Target: HTH IS21-type domain-containing protein from Bacillales.

Target sequence: MEKLQLFVKVHQLKDQGFKVAAIVRKLSISRNTVYKYLGMTFEEASEWVIASQSRTKKLDAYHNLILGWL

Starting antibody Fv, numbered sequentially along each chain: VH: QVQLQQPGTDLVKPGASVKLSCKASGYNIINSKMHWVKQRPGQGLEWIGNIYVRYDVINQNEKFKNKATLTVDKSSSTAYMHLSSLTSEDSAVYYCAITLLLALYWGQGTTLTVSS VL: DIVMTQSQKFMSTSVGDRVSVTCKASQNIGTILAWYQQKPGQSPKALIYSASNRASGVPDRFTGSGSGTDFTLTISDVQSEDLTEYFCEQRYGGISTFGGGTKLEIK

This is the structural model for those sequences.
């Protein structure tokens, strides 16, 4: 869940016009992580987070929340 | 419902370059990824790469890194794939496909013939 | 690179049967796997995403199962139009690979 929140923040900063280097500094994450997140849709990131967890969760409720932000 | 329009055929000479197009209509593709896939006659599917439309971020099969260049024109909802230094090995059907949610929805393909 | 293996290139079946097409990943991909159908002369058509979810308009005789490395597409009550080719695809980590395909043909 923290990774998905960070993913959303990366997208929001990019949409606000921040360059990758500024996003790296602002969020204290690697350039590779920023490019990884900018190369994923929210649905892909959600699926990836579920695939990497020790227990399975459904993220269907977040789909509608993300549509509201778009 | 999304529609992906590709030219049906293209004929080019060895050593030339070609720019294949894929126009999306019926859906706002800004939050989608456009994929490109190669299929030689009687063979399977080979993923070339994709481009995330919103950010122009590319993921690409390393095999095609020096062969294919992916771009998108957001204003026309048209994705492009530039293929360079064409040989007979590049003769294939080239599909564009768009990620909607977590599935690929495919265009009809362009049959590229590189005359040897 | 994640290699996707469909060990059977051809499978024989009959209308009305139940058949299972398998796909193995060279590493754990969770459930990040899709299945496609391709009829001769046509582009691929989505059947299953996230290992087990049917794409829109896909008949319920198509079911997907599996996670990790072993995945199965099961077709119950096979119809004549199902006698065509099936591909699995993974997109774990943003790079896609396809299995080699499995052609279903009449017994």
């Amino acid at each position: 869940m923290e990774k998905l929140q960070l993913f959303v923040k990366v997208h929001q900063l990019k949409d606000q016009g921040f360059k990758v280097a500024a996003i790296v500094r602002k969020l204290s994450i690697s350039r590779n992580t920023v490019y990884k997140y900018l190369g994923m849709t929210f649905e892909e990131a959600s699926e990836w987070v579920i695939a990497s967890q020790s227990r399975t969760k459904k993220l269907d409720a977040y789909h509608n929340l993300i549509l509201g932000w778009l | 419902q999304v529609q992906l329009q590709q030219p049906g055929t293209d004929l080019v000479k060895p050593g030339a370059s070609v720019k294949l197009s894929c126009k999306a209509s019926g859906y706002n593709i800004i939050n989608s990824k456009m994929h490109w896939v190669k299929q030689r006659p009687g063979q399977g599917l080979e993923w070339i790469g994709n481009i995330y439309v919103r950010y122009d971020v590319i993921n690409q099969n390393e095999k095609f890194k020096n062969k294919a260049t992916l771009t998108v024109d957001k204003s026309s909802s048209t994705a492009y794939m530039h293929l360079s230094s064409l040989t007979s090995e590049d003769s294939a059907v080239y599909y564009c496909a768009i990620t909607l949610l977590l599935a690929l929805y495919w265009g009809q393909g362009t049959t590229l013939t590189v005359s040897s | 690179d994640i290699v996707m293996t469909q060990s059977q290139k051809f499978m024989s079946t009959s209308v009305g049967d139940r058949v299972s097409v398998t796909c193995k990943a060279s590493q754990n991909i969770g459930t990040i796997l899709a299945w496609y159908q391709q009829k001769p002369g046509q582009s691929p058509k989505a059947l299953i995403y996230s290992a087990s979810n049917r794409a829109s308009g896909v008949p319920d005789r198509f079911t997907g199962s599996g996670s990790g490395t072993d995945f199965t597409l099961t077709i119950s009550d096979v119809q004549s139009e199902d006698l065509t080719e099936y591909f699995c695809e993974q997109r774990y980590g943003g790079i896609s690979t396809f299995g080699g395909g499995t052609k279903l043909e009449i017994k």

Nothing here comes from a binding measurement; all structures and outcomes are predictions.

## Step 1

Following light Ile32Leu, Tyr92Trp and Gly93Leu, the antibody is predicted to bind more strongly than the starting sequence. Light Leu32 keeps the contacts with target Glu47, Trp48 and Ala51, and light Trp92, like the tyrosine, lies against target Trp48. Light 93 in CDR-L3 goes from no steady contact to packing against target Lys36, Met40 and Trp48, while heavy Tyr52 loses target Leu38. The added hydrophobic packing plausibly explains the gain, though no mutation is tested alone. All three carry forward as the parent sequence.

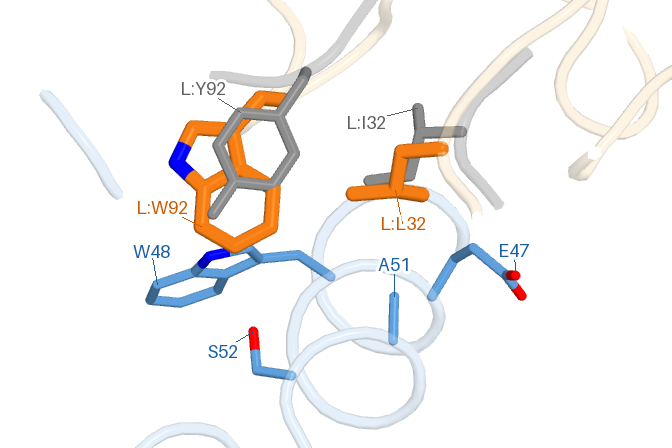
Light Ile32Leu and Tyr92Trp beside target Glu47, Trp48, Ala51 and Ser52, with old side chains gray, new ones orange and target residues blue. In every panel, a dashed line is a polar contact in that particular model; the text counts only contacts that most of the models share.

## Step 2

With heavy Tyr52Gln plus light Gly30Asn and Thr31Val, predicted affinity declines sharply from the parent sequence. Heavy Tyr52 in CDR-H2 covers target His11, Gly39, Met40 and Thr41, whereas glutamine reaches only Gly39. Heavy Lys33 also stops packing against target Glu44. Light Asn30 gains a hydrogen bond to the target Ala51 backbone, and light 31 stays marginal. Losing the broad aromatic face is the likeliest cost.

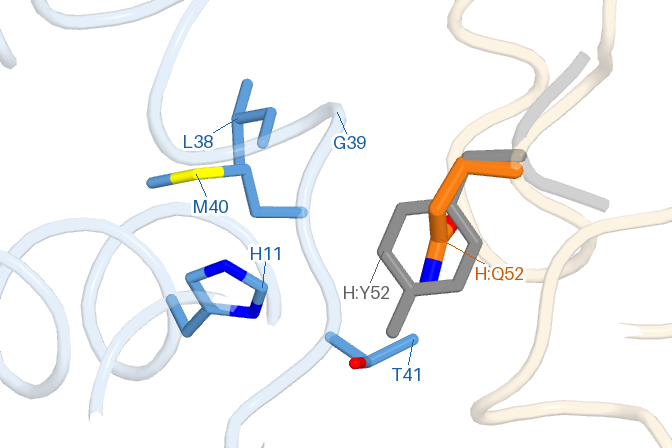
Heavy Tyr52Gln beside target His11, Leu38, Gly39, Met40 and Thr41.

## Step 3

Heavy Asn31His and Tyr55Ser with light Trp92Asn give much worse modelled binding than the parent sequence. Heavy Tyr55 hydrogen-bonds to target His11 and Asp15 and packs against both, as well as Lys14 and Leu38. Serine finds hydrogen bonds to Lys14 and Leu38 but packs only against Leu38. Light Asn92 lets go of target Trp48, and heavy 31 merely grazes target Thr41 either way. Small polar groups seem poor substitutes for these rings.

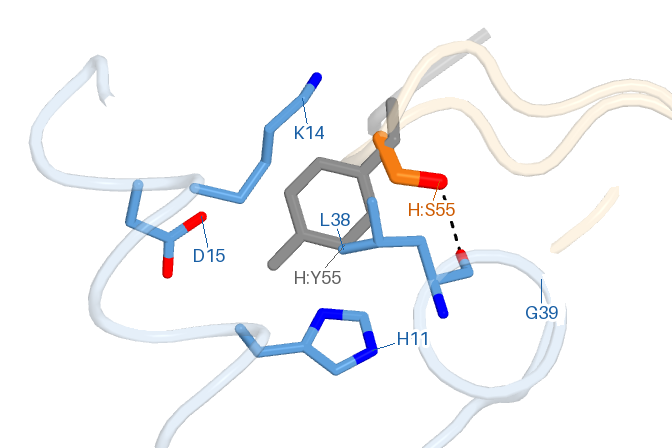
Heavy Tyr55Ser beside target His11, Lys14, Asp15, Leu38 and Gly39.

## Step 4

As for heavy Lys33Ile and Ala103Leu with light Leu93Gly, the antibody is expected to bind far worse, and it cannot be placed reliably on the target. In the parent sequence, heavy Lys33 in CDR-H1 forms a salt bridge with target Glu44 and a hydrogen bond to the Gly39 backbone. An isoleucine side chain can do neither. Glycine also removes the light Leu93 packing, and heavy 103, previously without steady contact, gains bulk. Any of these could contribute.

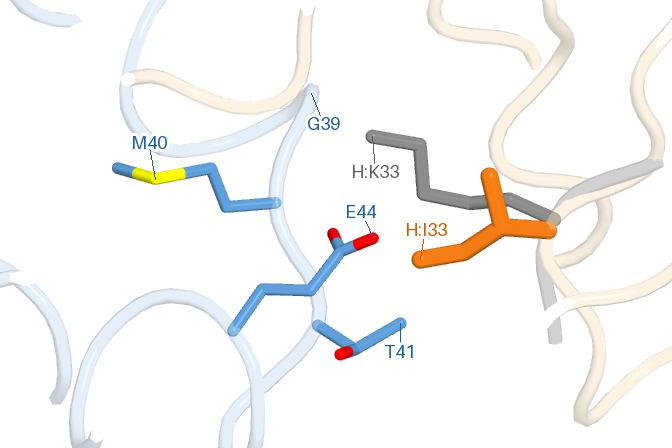
Heavy Lys33Ile, overlaid on the parent pose, beside target Gly39, Met40, Thr41 and Glu44.

## Step 5

For the variant with heavy Val53Pro and light Trp92Tyr and Leu93Gly, predicted affinity falls steeply. Light Tyr92 still meets target Trp48, but Gly93 only brushes Met40, giving up the leucine's contacts with Lys36 and Trp48. This supports the value of a side chain at light 93. Heavy 53 has no steady contact before or after, although proline might distort CDR-H2.

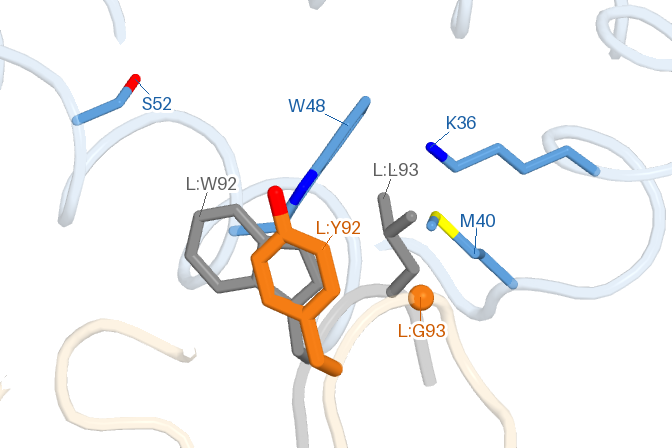
Light Leu93Gly and Trp92Tyr beside target Lys36, Met40, Trp48 and Ser52.

## Step 6

Under heavy Tyr55Phe and Val57Leu with light Ser50Arg, interaction with the target is predicted to be less favoured. Heavy Phe55 retains the ring packing but, lacking a hydroxyl, loses the hydrogen bonds to target His11 and Asp15. Heavy 57 keeps target Leu38 and trades Gly39 for Tyr35. Light Arg50 rests against target Glu47, which serine only grazes, without forming a salt bridge. The lost hydrogen bonds are a reasonable suspect.

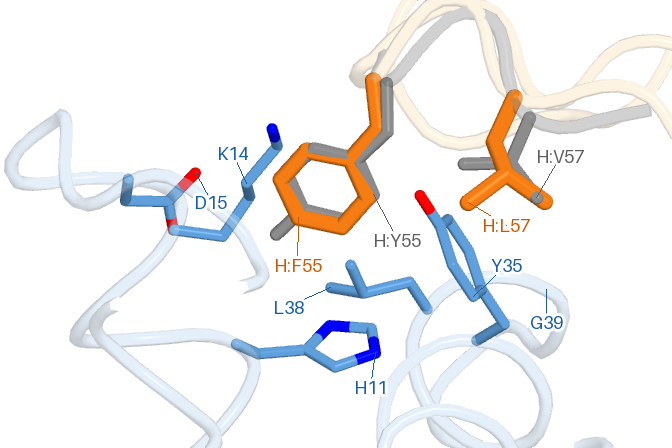
Heavy Tyr55Phe and Val57Leu beside target His11, Lys14, Asp15, Tyr35, Leu38 and Gly39.

## Step 7

Following heavy Tyr55Leu alone, modelled binding is weaker. Leucine makes no hydrogen bonds and only skims target His11, Lys14, Asp15 and Leu38, while heavy Tyr52 and Val57 both lose target Gly39. Hydrophobicity alone appears insufficient at this partly charged site, and the tyrosine may also help seat the rest of CDR-H2.

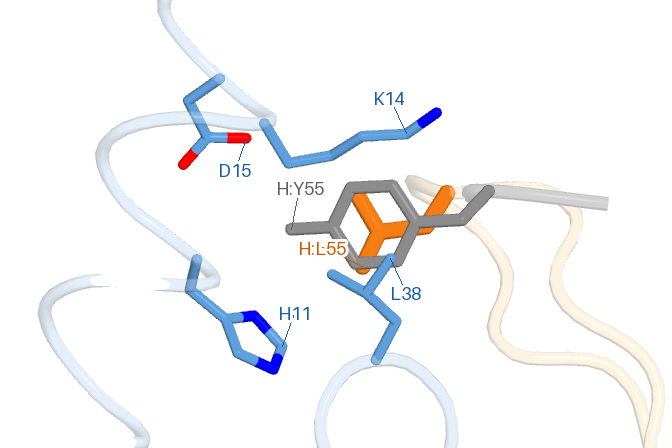
Heavy Tyr55Leu beside target His11, Lys14, Asp15 and Leu38.

## Step 8

With heavy Arg54His and Tyr55His plus light Thr31Leu, predicted affinity shows no real departure from the parent sequence. Heavy His54 replaces the salt bridge to target Asp15 with a hydrogen bond. Heavy His55 packs against target Lys14 and Leu38 without the tyrosine's hydrogen bonds, and light 31 remains peripheral. Heavy Lys33 loses its packing against target Glu44, and heavy Val57 loses Gly39. The contacts do not explain why these losses are tolerated, though a polar ring may suit heavy 55. The parent sequence is kept.

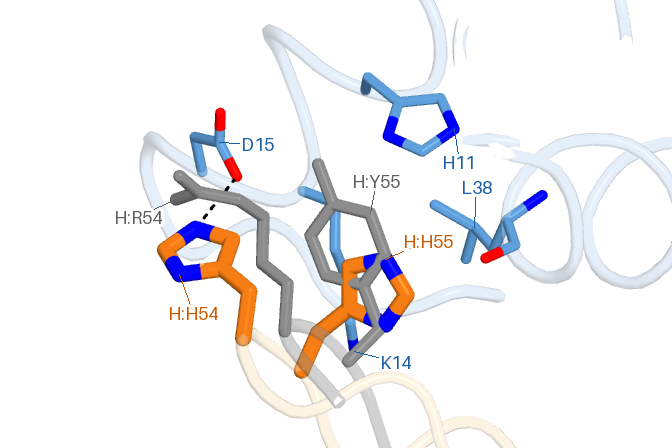
Heavy Tyr55His and Arg54His beside target His11, Lys14, Asp15 and Leu38.

## Step 9

Heavy Thr99Gln gives better computed binding than the parent sequence. Threonine at this CDR-H3 position hardly reaches target Glu44, but the longer glutamine hydrogen-bonds to it, and light Arg91 now packs against the same glutamate. The amide probably helps by adding a well-placed donor to an acid already paired with heavy Lys33. The mutation joins the parent sequence.

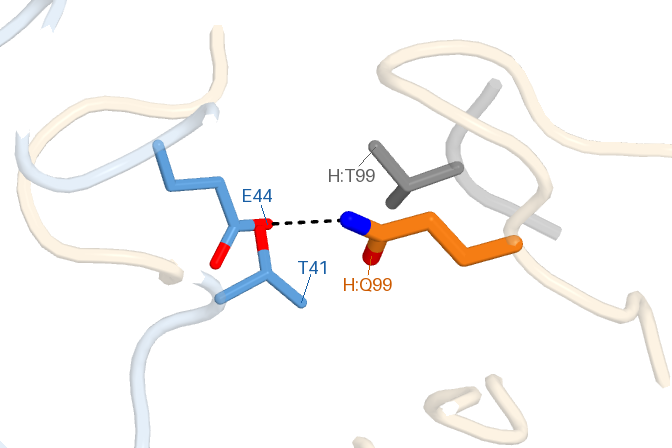
Heavy Thr99Gln beside target Thr41 and Glu44.

## Step 10

As for heavy Leu102Ser with light Asn28Gln and Leu32Thr, the antibody ends up with weaker predicted binding. Heavy Leu102 lies against target Glu43, Glu44 and Glu47, whose side chains offer nonpolar stems despite their charge; serine makes no steady contact. Light Thr32 keeps Glu47 but loses Trp48, and light Arg91 loses its packing and salt bridge with Glu44. Light 28 keeps its hydrogen bond to the target Ala51 backbone, so the shortened leucines are the more likely cause.

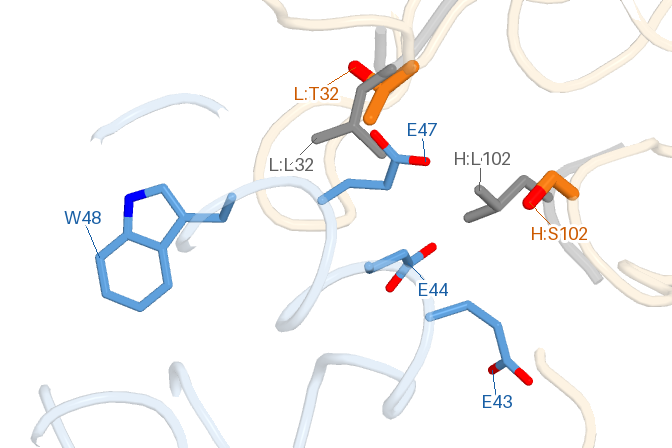
Heavy Leu102Ser and light Leu32Thr beside target Glu43, Glu44, Glu47 and Trp48.

## Step 11

For the heavy Tyr52Glu variant, expected affinity falls. Glutamate keeps target Gly39 but loses Met40 and Thr41. Farther away, heavy Arg54 loses its salt bridge to target Asp15, and heavy Leu102 and light Ser50 lose their contacts with Glu47. As with glutamine in step 2, a flexible polar side chain seems unable to cover this target loop as the ring does.

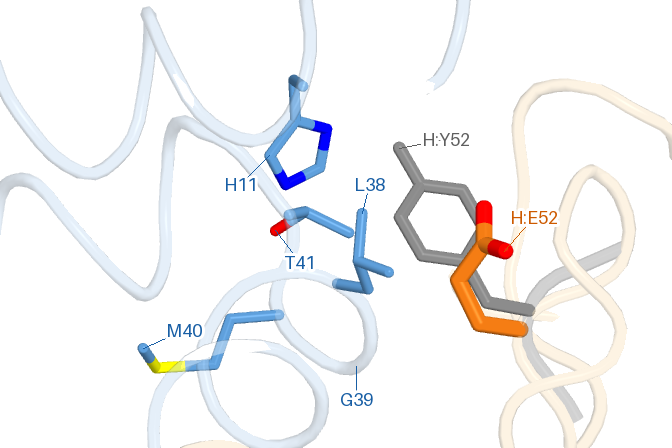
Heavy Tyr52Glu beside target His11, Leu38, Gly39, Met40 and Thr41.

## Step 12

Under light Thr31Asn, Leu32Tyr and Leu93Asp, the modelled interaction is strongly disfavoured. Light Asn31 preserves a hydrogen bond to target Glu47, but Tyr32 loses target Trp48 and Asp93 leaves the Lys36, Met40 and Trp48 patch altogether. The pose shifts: heavy Tyr52 and Tyr55 gain contacts around target His11, while heavy Asn59, light Ser50 and light Arg91 lose contacts with Gly39, Glu47 and Glu44, respectively. A short acid probably suits the largely nonpolar patch poorly, but light Tyr32 may matter as much.

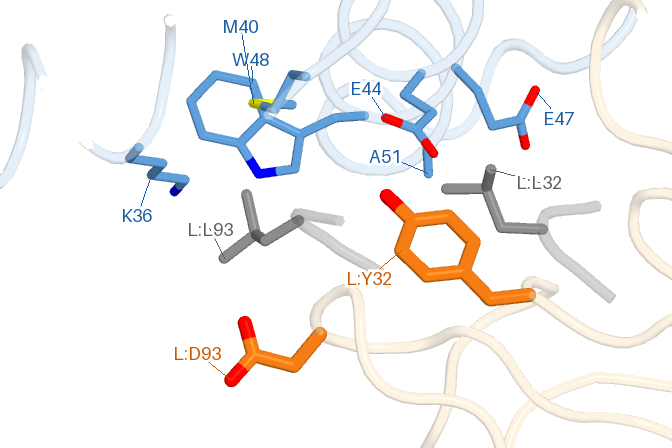
Light Leu32Tyr and Leu93Asp beside target Lys36, Met40, Glu44, Glu47, Trp48 and Ala51.

## Step 13

Following heavy Tyr55Pro and Gln99Asn with light Trp92Thr, predicted binding is much weaker, and no dependable pose emerges. Proline lacks the tyrosine's aromatic ring and hydroxyl, asparagine may be too short to reach target Glu44, and threonine offers far less surface to target Trp48 and Ala51. With all three sites changed, their shares cannot be separated.

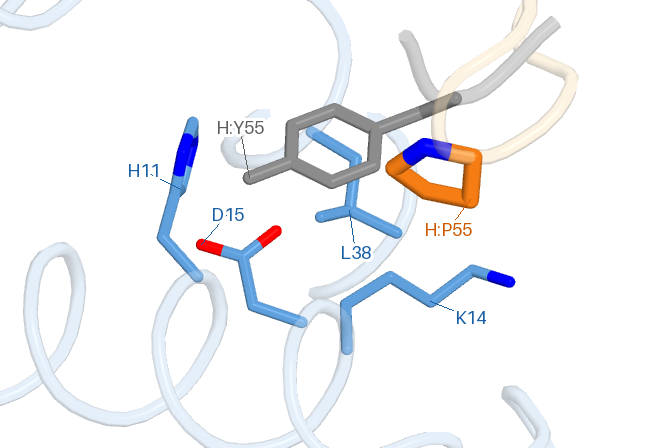
Heavy Tyr55Pro, overlaid on the parent pose, beside target His11, Lys14, Asp15 and Leu38.

## Step 14

With heavy Gln99Arg plus light Asn28Tyr and Ser50Tyr, computed affinity shows a large decline. Despite its complementary charge, heavy Arg99 makes no steady contact with target Glu44. Light Tyr28 exchanges the hydrogen bond to the target Ala51 backbone for packing against Arg55. Light Tyr50 still hydrogen-bonds to target Glu47 and adds packing there and at His63. The pose moves, giving light Arg91 a salt bridge to Glu47 but pulling heavy Leu102 off Glu43, Glu44 and Glu47. The larger side chains may be displacing the antibody.

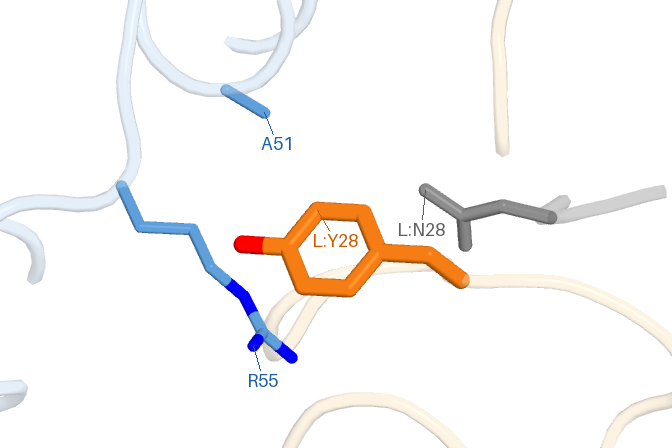
Light Asn28Tyr beside target Ala51 and Arg55.

## Step 15

Heavy Lys33Trp and Tyr55Trp with light Leu32His give far worse predicted binding, and the docking is too uncertain to assign contacts. Tryptophan at heavy 33 cannot form the salt bridge to target Glu44, and at heavy 55 it lacks the hydroxyl and may crowd target His11 and Asp15. Histidine puts a polar ring where light Leu32 meets target Trp48. No single mutation can be blamed.

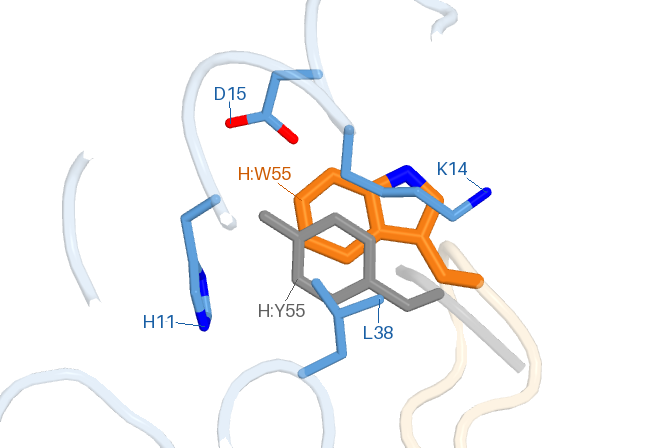
Heavy Tyr55Trp, overlaid on the parent pose, beside target His11, Lys14, Asp15 and Leu38.

## Step 16

As for light Leu32Tyr alone, the antibody is expected to bind far worse. Tyrosine keeps the packing against target Glu47 and Trp48 and adds hydrogen bonds to the Glu44 and Trp48 backbone, while heavy Lys33 picks up Met40. However, light Arg91 loses its packing and salt bridge with Glu44, and light Trp92 loses Ala51. The ring seems to make its own contacts at its neighbours' expense, and could account for much of the decline in step 12.

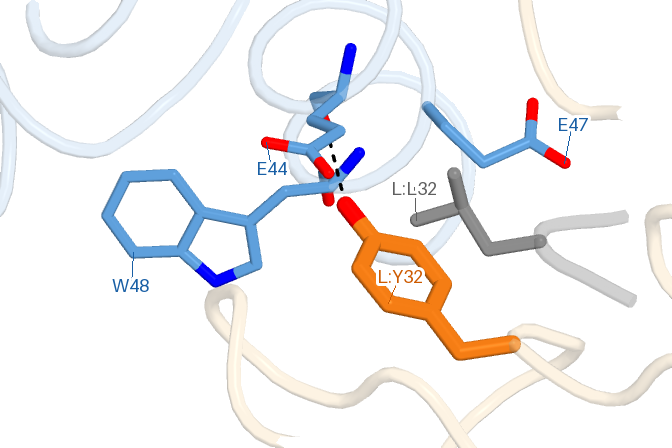
Light Leu32Tyr beside target Glu44, Glu47 and Trp48.

## Step 17

For the variant with heavy Tyr52Ser and Val57Asp and light Ile29Leu, predicted affinity drops greatly, leaving no trustworthy pose. In the parent sequence, heavy Tyr52 and Val57 together cover target Leu38 through Thr41. Serine removes the ring and aspartate puts a charge where valine meets Leu38, which probably matters more than the conservative change at light 29, on the fringe of target Ala51.

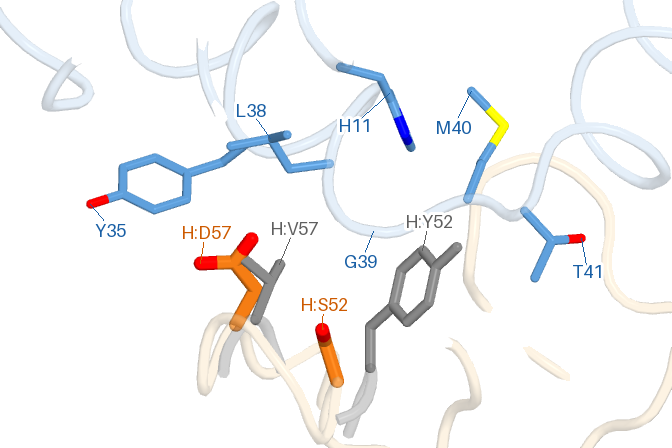
Heavy Tyr52Ser and Val57Asp, overlaid on the parent pose, beside target His11, Tyr35 and Leu38 through Thr41.

## Step 18

Under heavy Leu101Asn, the modelled interaction is essentially unaffected. Both side chains only graze target Glu43, so this CDR-H3 position appears to contribute little, in contrast to the close packing of neighbouring heavy Leu102. The parent sequence is kept.

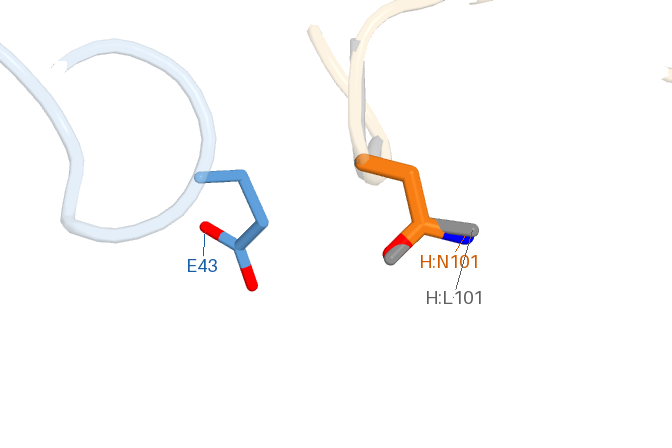
Heavy Leu101Asn beside target Glu43.

## Final design and target preferences

The best design is the parent sequence from step 9, carrying heavy Thr99Gln and light Ile32Leu, Tyr92Trp and Gly93Leu. It is predicted to bind far better than the starting sequence, with a confidently modelled interface.

Final sequence: VH: QVQLQQPGTDLVKPGASVKLSCKASGYNIINSKMHWVKQRPGQGLEWIGNIYVRYDVINQNEKFKNKATLTVDKSSSTAYMHLSSLTSEDSAVYYCAIQLLLALYWGQGTTLTVSS VL: DIVMTQSQKFMSTSVGDRVSVTCKASQNIGTLLAWYQQKPGQSPKALIYSASNRASGVPDRFTGSGSGTDFTLTISDVQSEDLTEYFCEQRWLGISTFGGGTKLEIK

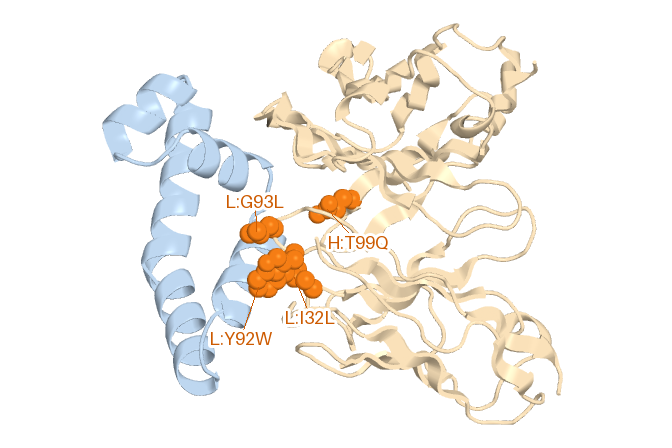
The whole final complex, with the target pale blue, the antibody pale orange and side chains that differ from the start as orange spheres.

Around target Glu44, the predictions favour positive charge and well-placed donors: heavy Lys33 and light Arg91 form salt bridges, and heavy Gln99 adds a hydrogen bond. Heavy Leu102 covers the adjoining glutamate stems, while small polar residues at light 31 and 50 hydrogen-bond to target Glu47.

Around target Trp48, they favour fitted hydrophobic packing, with leucine at light 32, tryptophan at light 92 and leucine at light 93 reaching toward target Lys36 and Met40.

Along target Leu38 to Thr41, they favour tyrosine at heavy 52 beside a nonpolar heavy 57. Near target His11 and Asp15, they favour a ring with polar character at heavy 55 and a donor at heavy 54. Tyrosine and arginine serve, and a histidine pair is tolerated.

The clearest things to avoid, each predicted to weaken binding alone, are tyrosine at light 32, glutamate at heavy 52 and leucine at heavy 55. Combined mutations also argue, less directly, against replacing heavy Lys33, shrinking heavy Leu102, or putting glycine or aspartate at light 93.